A glutamate, set in a loop between two prolines, is the most distinctive residue of this site on the MIP18 family-like domain-containing protein from Parvarchaeum. It places a negative charge among largely nonpolar neighbors.

Target sequence: MEIKVKEEDVIKGLKQCYDPEIPANIYDLGLVYKIEINGTEVNIVMTLTSPFCPVTDYLVEDIRGKVMDFSGATKVNIDITFDPPWTKDNMTDEARAELGI

The starting design was a helical minibinder of 64 residues: SERRELFRKRQLATRAFRLARENGGDEDELRRRAERIAEEYGFDPEEMLEIMRKIERKWRLLAQ

In silico complex, binder last:
Amino acid sequence: MEIKVKEEDVIKGLKQCYDPEIPANIYDLGLVYKIEINGTEVNIVMTLTSPFCPVTDYLVEDIRGKVMDFSGATKVNIDITFDPPWTKDNMTDEARAELGI
Amino acid sequence: SERRELFRKRQLATRAFRLARENGGDEDELRRRAERIAEEYGFDPEEMLEIMRKIERKWRLLAQ
Repeated sequence: MEIKVKEEDVIKGLKQCYDPEIPANIYDLGLVYKIEINGTEVNIVMTLTSPFCPVTDYLVEDIRGKVMDFSGATKVNIDITFDPPWTKDNMTDEARAELGI
Repeated sequence: SERRELFRKRQLATRAFRLARENGGDEDELRRRAERIAEEYGFDPEEMLEIMRKIERKWRLLAQ
């Protein structure tokens, strides 16, 4: 029996992860650039709202745990990039509505 | 561990900020929530309030 990770479950996990400075989840903020699934391995390309976040390693750890918990992934690799840089225009309408902007 | 604790404080503060805004919260509501978190987790209440104020400032910049 082969267990397959579903993107919808990865996204559910990402929506449980909150930015340490903006009170919204990282998926609705538009921080996630790519989700690639290879069996039970998940590769995520994402950015941060600021390159000077002192708690980035702990955010990455939180993301890995939540994605594994919700999707059943056995390995999660996270690549942080600033190309392109994040801007507030990346936010979904849901994030803007929740933030009141 | 100091940075891990900072991460926890920020996570608690962002949640408290969201709840305060949902209830029409003003600065008094933010202060009350910061004090409750500090009491529950043994954190410095002034530090928690400062973290919440930083979140509010970034939120205001996004609203422009």

None of these binders was made or assayed, so every structure and binding effect described here is a prediction. Each trial applied one or more swaps to the incumbent, the best design up to that point.

Trial 1 made the swap Arg21Asp in binder helix 1, where the arginine only grazed target Leu99 and Gly100. Computed binding was essentially unchanged, and the incumbent stayed. The aspartate just brushed Leu99, suggesting that charge mattered little at this edge of the interface.

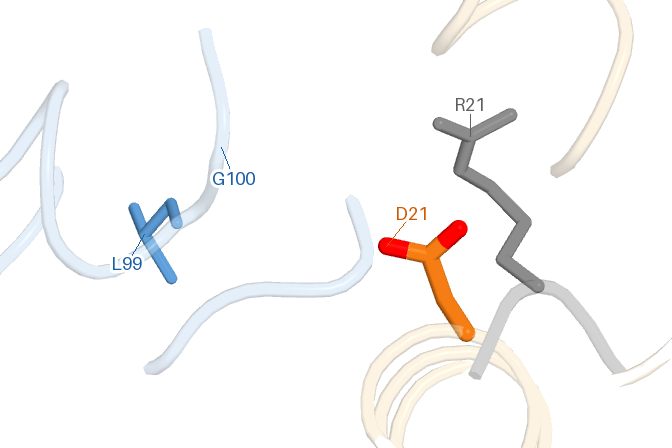
Arg21Asp near target Leu99 and Gly100, with the old side chain in gray, the new one in orange and target residues in blue. These views use one predicted model apiece and draw its polar contacts as dashes; the text follows the consensus of the predictions, so the two can differ.

Trial 2, Leu6Pro, replaced a helix 1 leucine that rested against target Val55. The predicted loss was large, and the swap was dropped. No reliable bound structure emerged. Proline lacks the backbone NH that a helix needs, so it probably distorted helix 1 besides removing the leucine's contact.

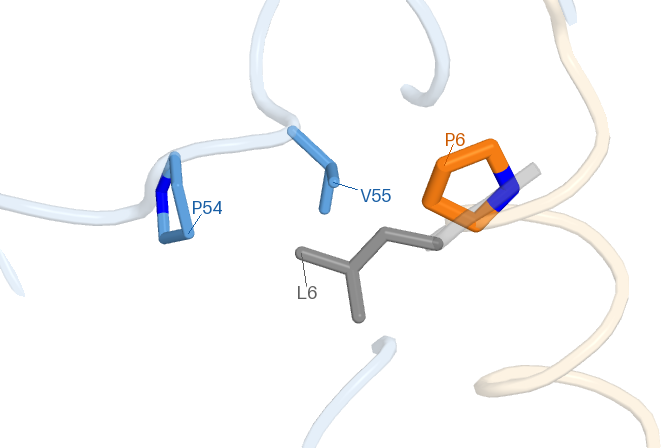
Leu6Pro beside target Pro54 and Val55.

Trial 3 combined Gln11Glu, Phe17Leu and Arg21Asn in helix 1. The glutamine had hydrogen-bonded to the backbone of target Tyr18, the phenylalanine had touched Pro23, and the arginine had skimmed Leu99 and Gly100. Computed binding went down sharply, and all three swaps were discarded. The complex could not be modelled with confidence. Glutamate cannot donate a hydrogen bond as glutamine does, which may have contributed, but no single swap can be blamed.

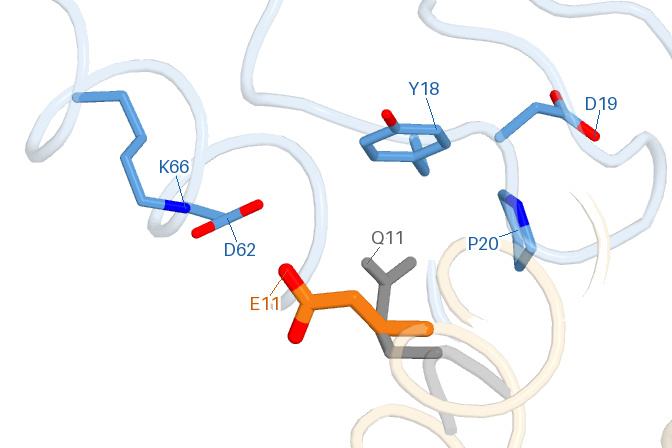
Gln11Glu with target Tyr18, Asp19, Pro20, Asp62 and Lys66.

In trial 4, Arg10Tyr removed a helix 1 arginine that contacted target Pro20 and Pro54 and formed a salt bridge with Glu21. The variant roughly matched the incumbent in silico and was not adopted. Tyrosine lay against Pro20 and Glu21, and binder Thr14 also reached Glu21, so the salt bridge appeared replaceable.

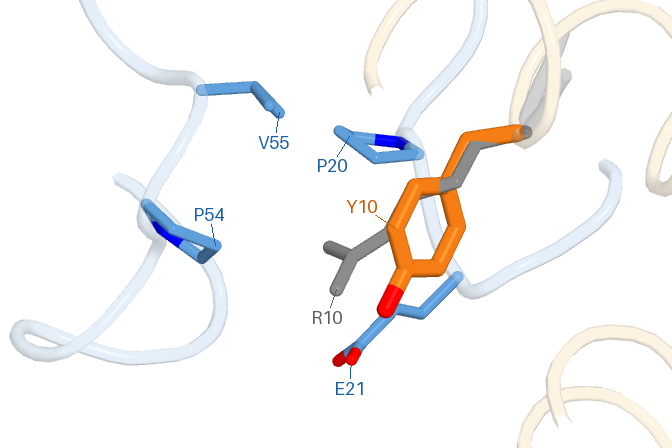
Arg10Tyr among target Pro20, Glu21, Pro54 and Val55.

Trial 5 tested Arg4Leu near the start of helix 1, where arginine leaned on target Tyr58 and paired with Glu61. The swap was predicted to diminish binding, so arginine stayed. Leucine kept the Tyr58 contact but could not pair with the acid. A new salt bridge from binder Arg3 to target Asp57 apparently did not compensate.

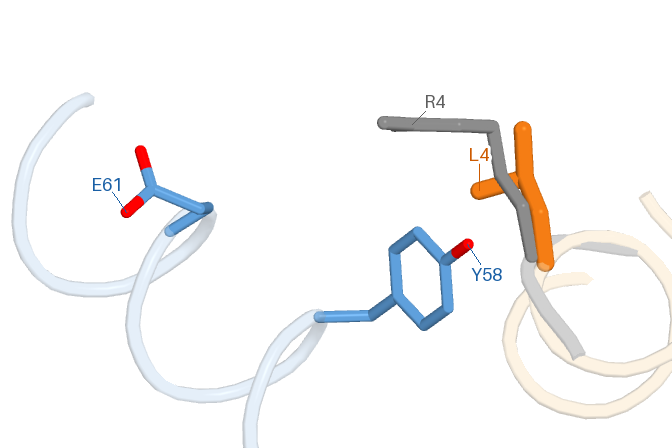
Arg4Leu next to target Tyr58 and Glu61.

Trial 6 moved to helix 3 with Ile55Leu, at a residue touching target Glu21 and Pro23. This variant underperformed in silico and was set aside. Leucine held Glu21 but lost Pro23. The two side chains are isomers, so the position of the branch probably determined the fit against the proline ring.

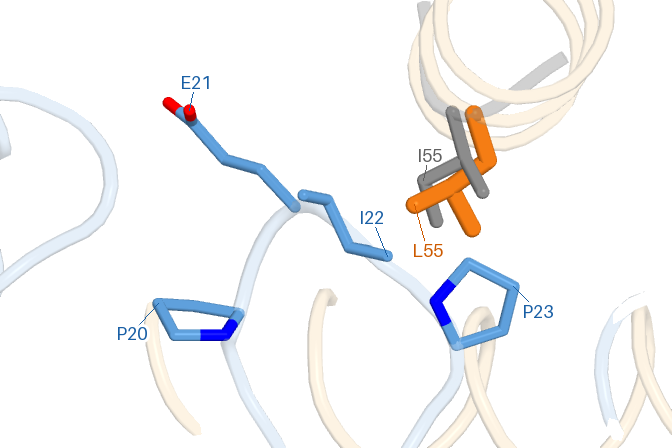
Ile55Leu by the target loop from Pro20 to Pro23.

Trial 7, Leu62Met, changed a helix 3 residue that sat against target Ile22 and Lys88. Computed binding went up, and the variant became the incumbent. Methionine contacted Ile22 and Ile101, while its backbone hydrogen-bonded to Lys88. Further away, binder Gln11 and Thr14 gained hydrogen bonds to target Asp62 and the Asp19 backbone, respectively. The longer, flexible side chain may have settled better into this nonpolar patch.

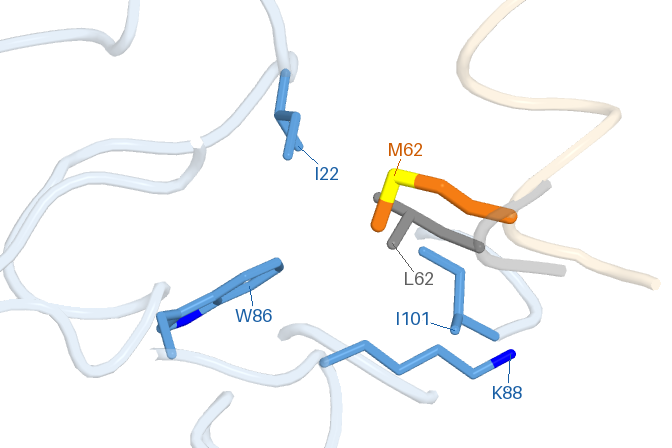
Leu62Met with target Ile22, Trp86, Lys88 and Ile101.

Trial 8 introduced Thr14Ile in helix 1. In the incumbent, threonine lay along target residues Asp19 to Pro23 and hydrogen-bonded to the Asp19 backbone. The result was a predicted gain, and the swap was carried forward. Isoleucine gave up that bond but touched Tyr18 and Pro20 through Pro23, while binder Met62 added contacts with target Trp86, Lys88 and Met91. Nonpolar coverage of this proline-rich loop seemed worth more than the hydrogen bond.

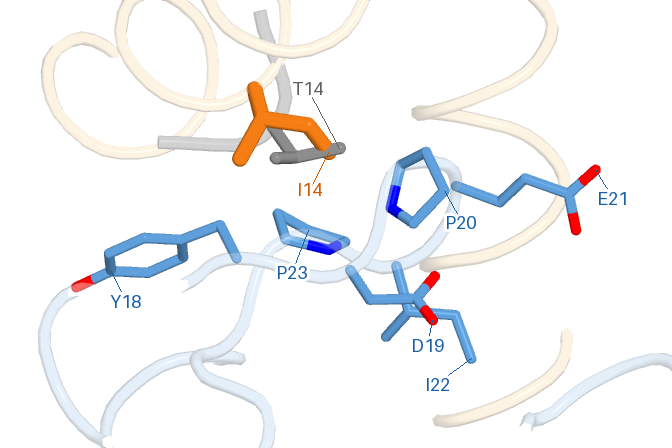
Thr14Ile along the target loop from Tyr18 to Pro23.

In trial 9, Gln11Ile replaced the helix 1 glutamine that bonded to the backbone of target Tyr18. Computed binding went down, and glutamine was retained. Isoleucine made contact with Tyr18 and Pro20, but its side chain cannot hydrogen-bond, which was the likely cost.

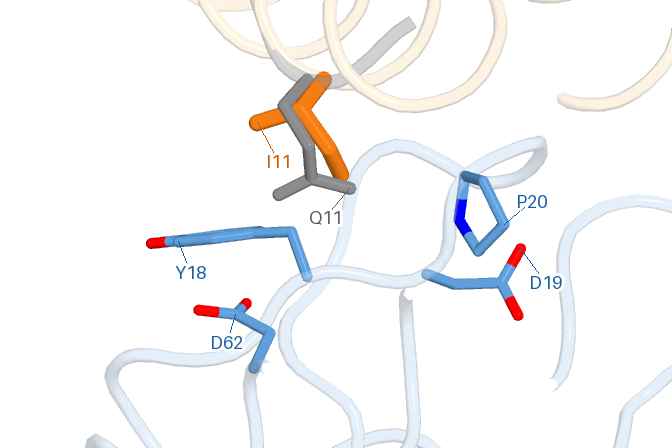
Gln11Ile near target Tyr18, Asp19, Pro20 and Asp62.

Trial 10 made Arg10Gln, where the arginine now touched target Pro20 and still paired with Glu21. The variant outperformed the incumbent in silico and replaced it. Glutamine kept only Pro20, while binder Ile55 gained contact with target Glu21 and binder Lys58 hydrogen-bonded to target Thr49. As with tyrosine, the salt bridge was dispensable, and a smaller residue perhaps left helix 3 more room around the loop.

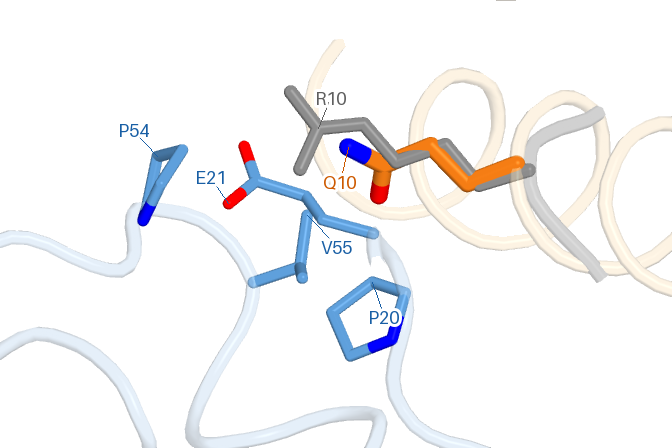
Arg10Gln among target Pro20, Glu21, Pro54 and Val55.

Trial 11 applied Gln11Ile to this new incumbent, whose Gln11 still bonded to the target Tyr18 backbone. A predicted loss followed again, and the swap was rejected. Isoleucine touched only Tyr18. Binder Arg18 gained contacts with target Pro23 and Glu98, but these apparently could not make up for the glutamine's hydrogen bond.

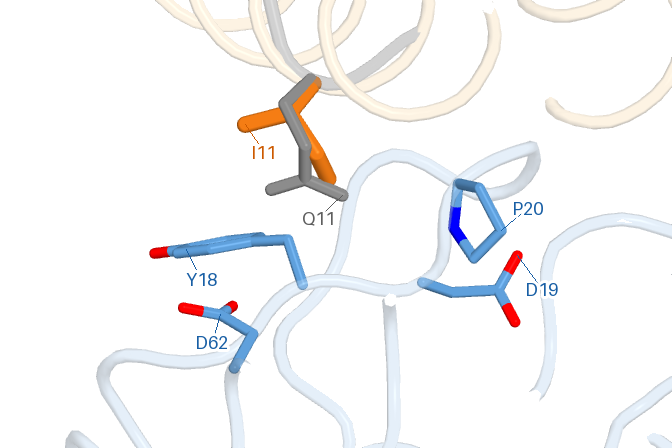
Gln11Ile with target Tyr18, Asp19, Pro20 and Asp62.

Trial 12, Leu6Ala, shortened the helix 1 side chain that met target Val55. It was predicted to diminish binding and was not kept. Alanine had no lasting contact with the target. Since alanine suits helices well, the loss suggested that this position needed nonpolar reach as well as a helical backbone.

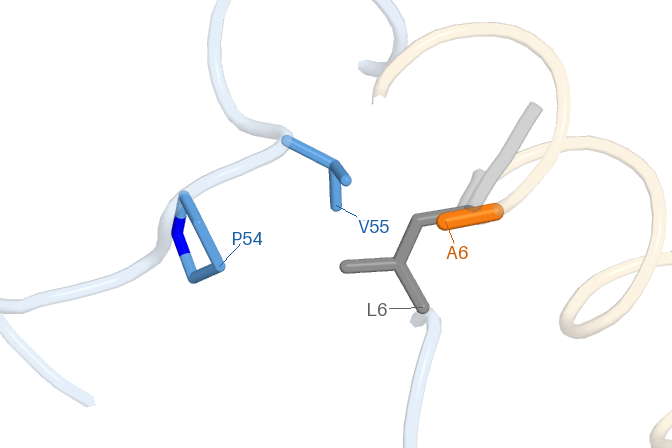
Leu6Ala beside target Pro54 and Val55.

In trial 13, Phe17Val removed the helix 1 ring that lay against target Pro23. The variant underperformed in silico, leaving the incumbent in place. Valine made no persistent contact and was probably too short to replace an aromatic ring, a common partner for proline.

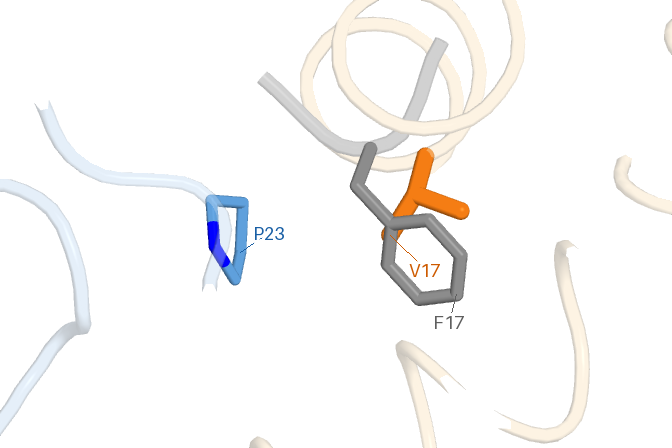
Phe17Val next to target Pro23.

Trial 14 tested Arg18Lys in helix 1. The arginine touched target Tyr18 and Pro23, hydrogen-bonded to that tyrosine and formed a salt bridge with Glu98. Computed binding held about level, so arginine stayed. Lysine lost the hydrogen bond but preserved the rest, suggesting that either long, positive side chain could serve.

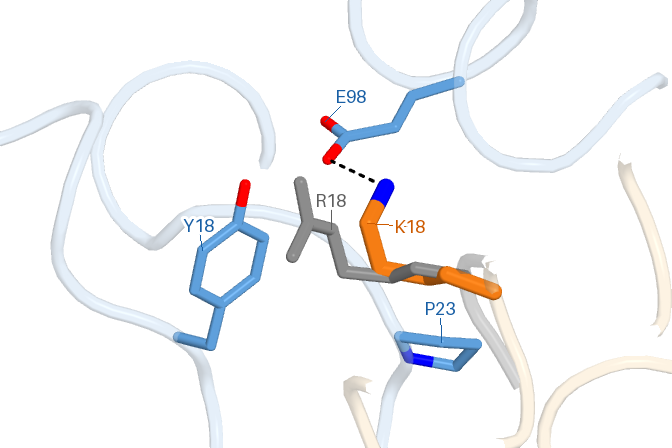
Arg18Lys with target Tyr18, Pro23 and Glu98.

Trial 15 replaced three helix 1 arginines through Arg3Tyr, Arg15His and Arg21Leu. Arg3 had touched target Tyr58, while the other two had no stable partner on the target. Together the swaps were predicted to boost binding, and all three entered the incumbent. Tyr3 met target Pro54 and Tyr58, His15 met Tyr18, and Leu21 met Leu99. Broader packing at the rim was a plausible cause, though the individual effects could not be separated.

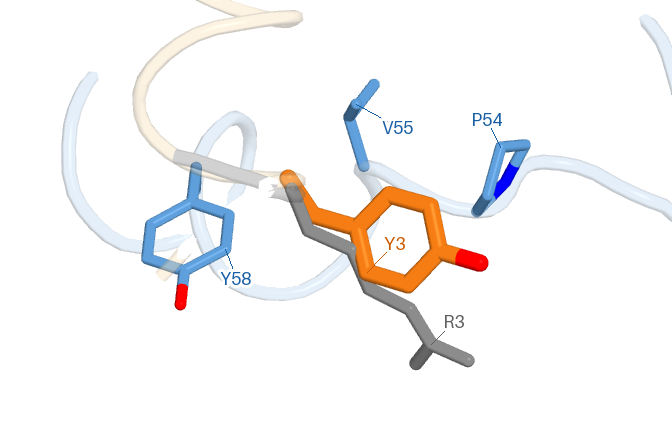
Arg3Tyr near target Pro54, Val55 and Tyr58.

Trial 16 combined Glu29Asp in helix 2 with Ile55Val and Met62Leu in helix 3. Glu29 had no regular target contact, Ile55 touched target Glu21 and Pro23, and Met62 touched Ile22, Lys88 and Met91. The set brought a predicted loss and was discarded. Each new residue kept its predecessor's partners, so those contacts did not explain the result, although binder Leu61 lost a backbone hydrogen bond to target Lys88.

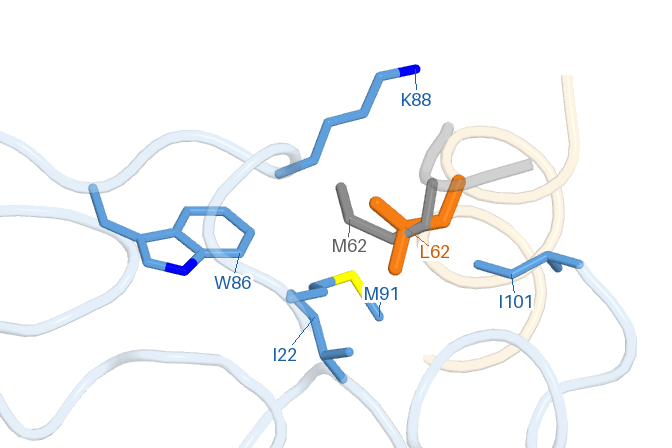
Met62Leu among target Ile22, Trp86, Lys88, Met91 and Ile101.

Trial 17, Lys54Arg, exchanged a helix 3 lysine that lay against target Glu21 and formed a salt bridge with it. Predicted binding scarcely moved, and lysine remained. Arginine made no sustained contact, perhaps tolerated because binder Lys58 also paired with Glu21.

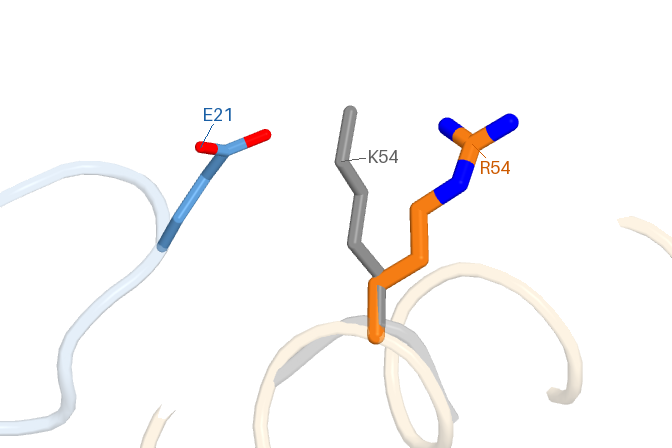
Lys54Arg beside target Glu21.

The best design overall carried Arg3Tyr, Arg10Gln, Thr14Ile, Arg15His, Arg21Leu and Leu62Met. It far outperformed the starting design in silico, and its interface was modelled with confidence.

Final sequence: SEYRELFRKQQLAIHAFRLALENGGDEDELRRRAERIAEEYGFDPEEMLEIMRKIERKWRLMAQ

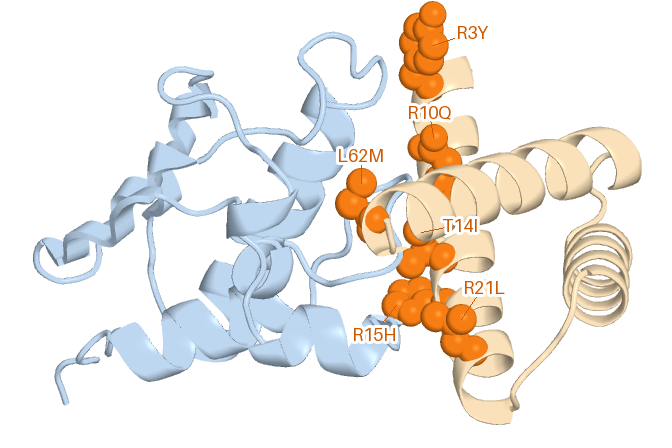
The whole final complex, with the target in pale blue, the binder in pale orange and the side chains that differ from the start as orange spheres.

The predictions favored a binder that surrounded the target loop from Tyr18 to Pro23 with well-fitted nonpolar side chains: isoleucine at binder positions 14 and 55, phenylalanine at 17 and methionine at 62. Binder Leu6 covered target Val55, while Phe7 and Trp59 also lined the interface but were never varied. Tyr3, His15 and Leu21 were favored as a group.

Among the binder's polar residues, the predictions supported Gln11 for its hydrogen bond to the target backbone, arginine over leucine at position 4, and glutamine over arginine at 10. Either arginine or lysine served at 18, opposite target Glu98, and target Glu21 did not need every available salt bridge. The changes to avoid, by these predictions, were proline within helix 1, shorter side chains at 6 and 17, leucine at 55 and isoleucine at 11.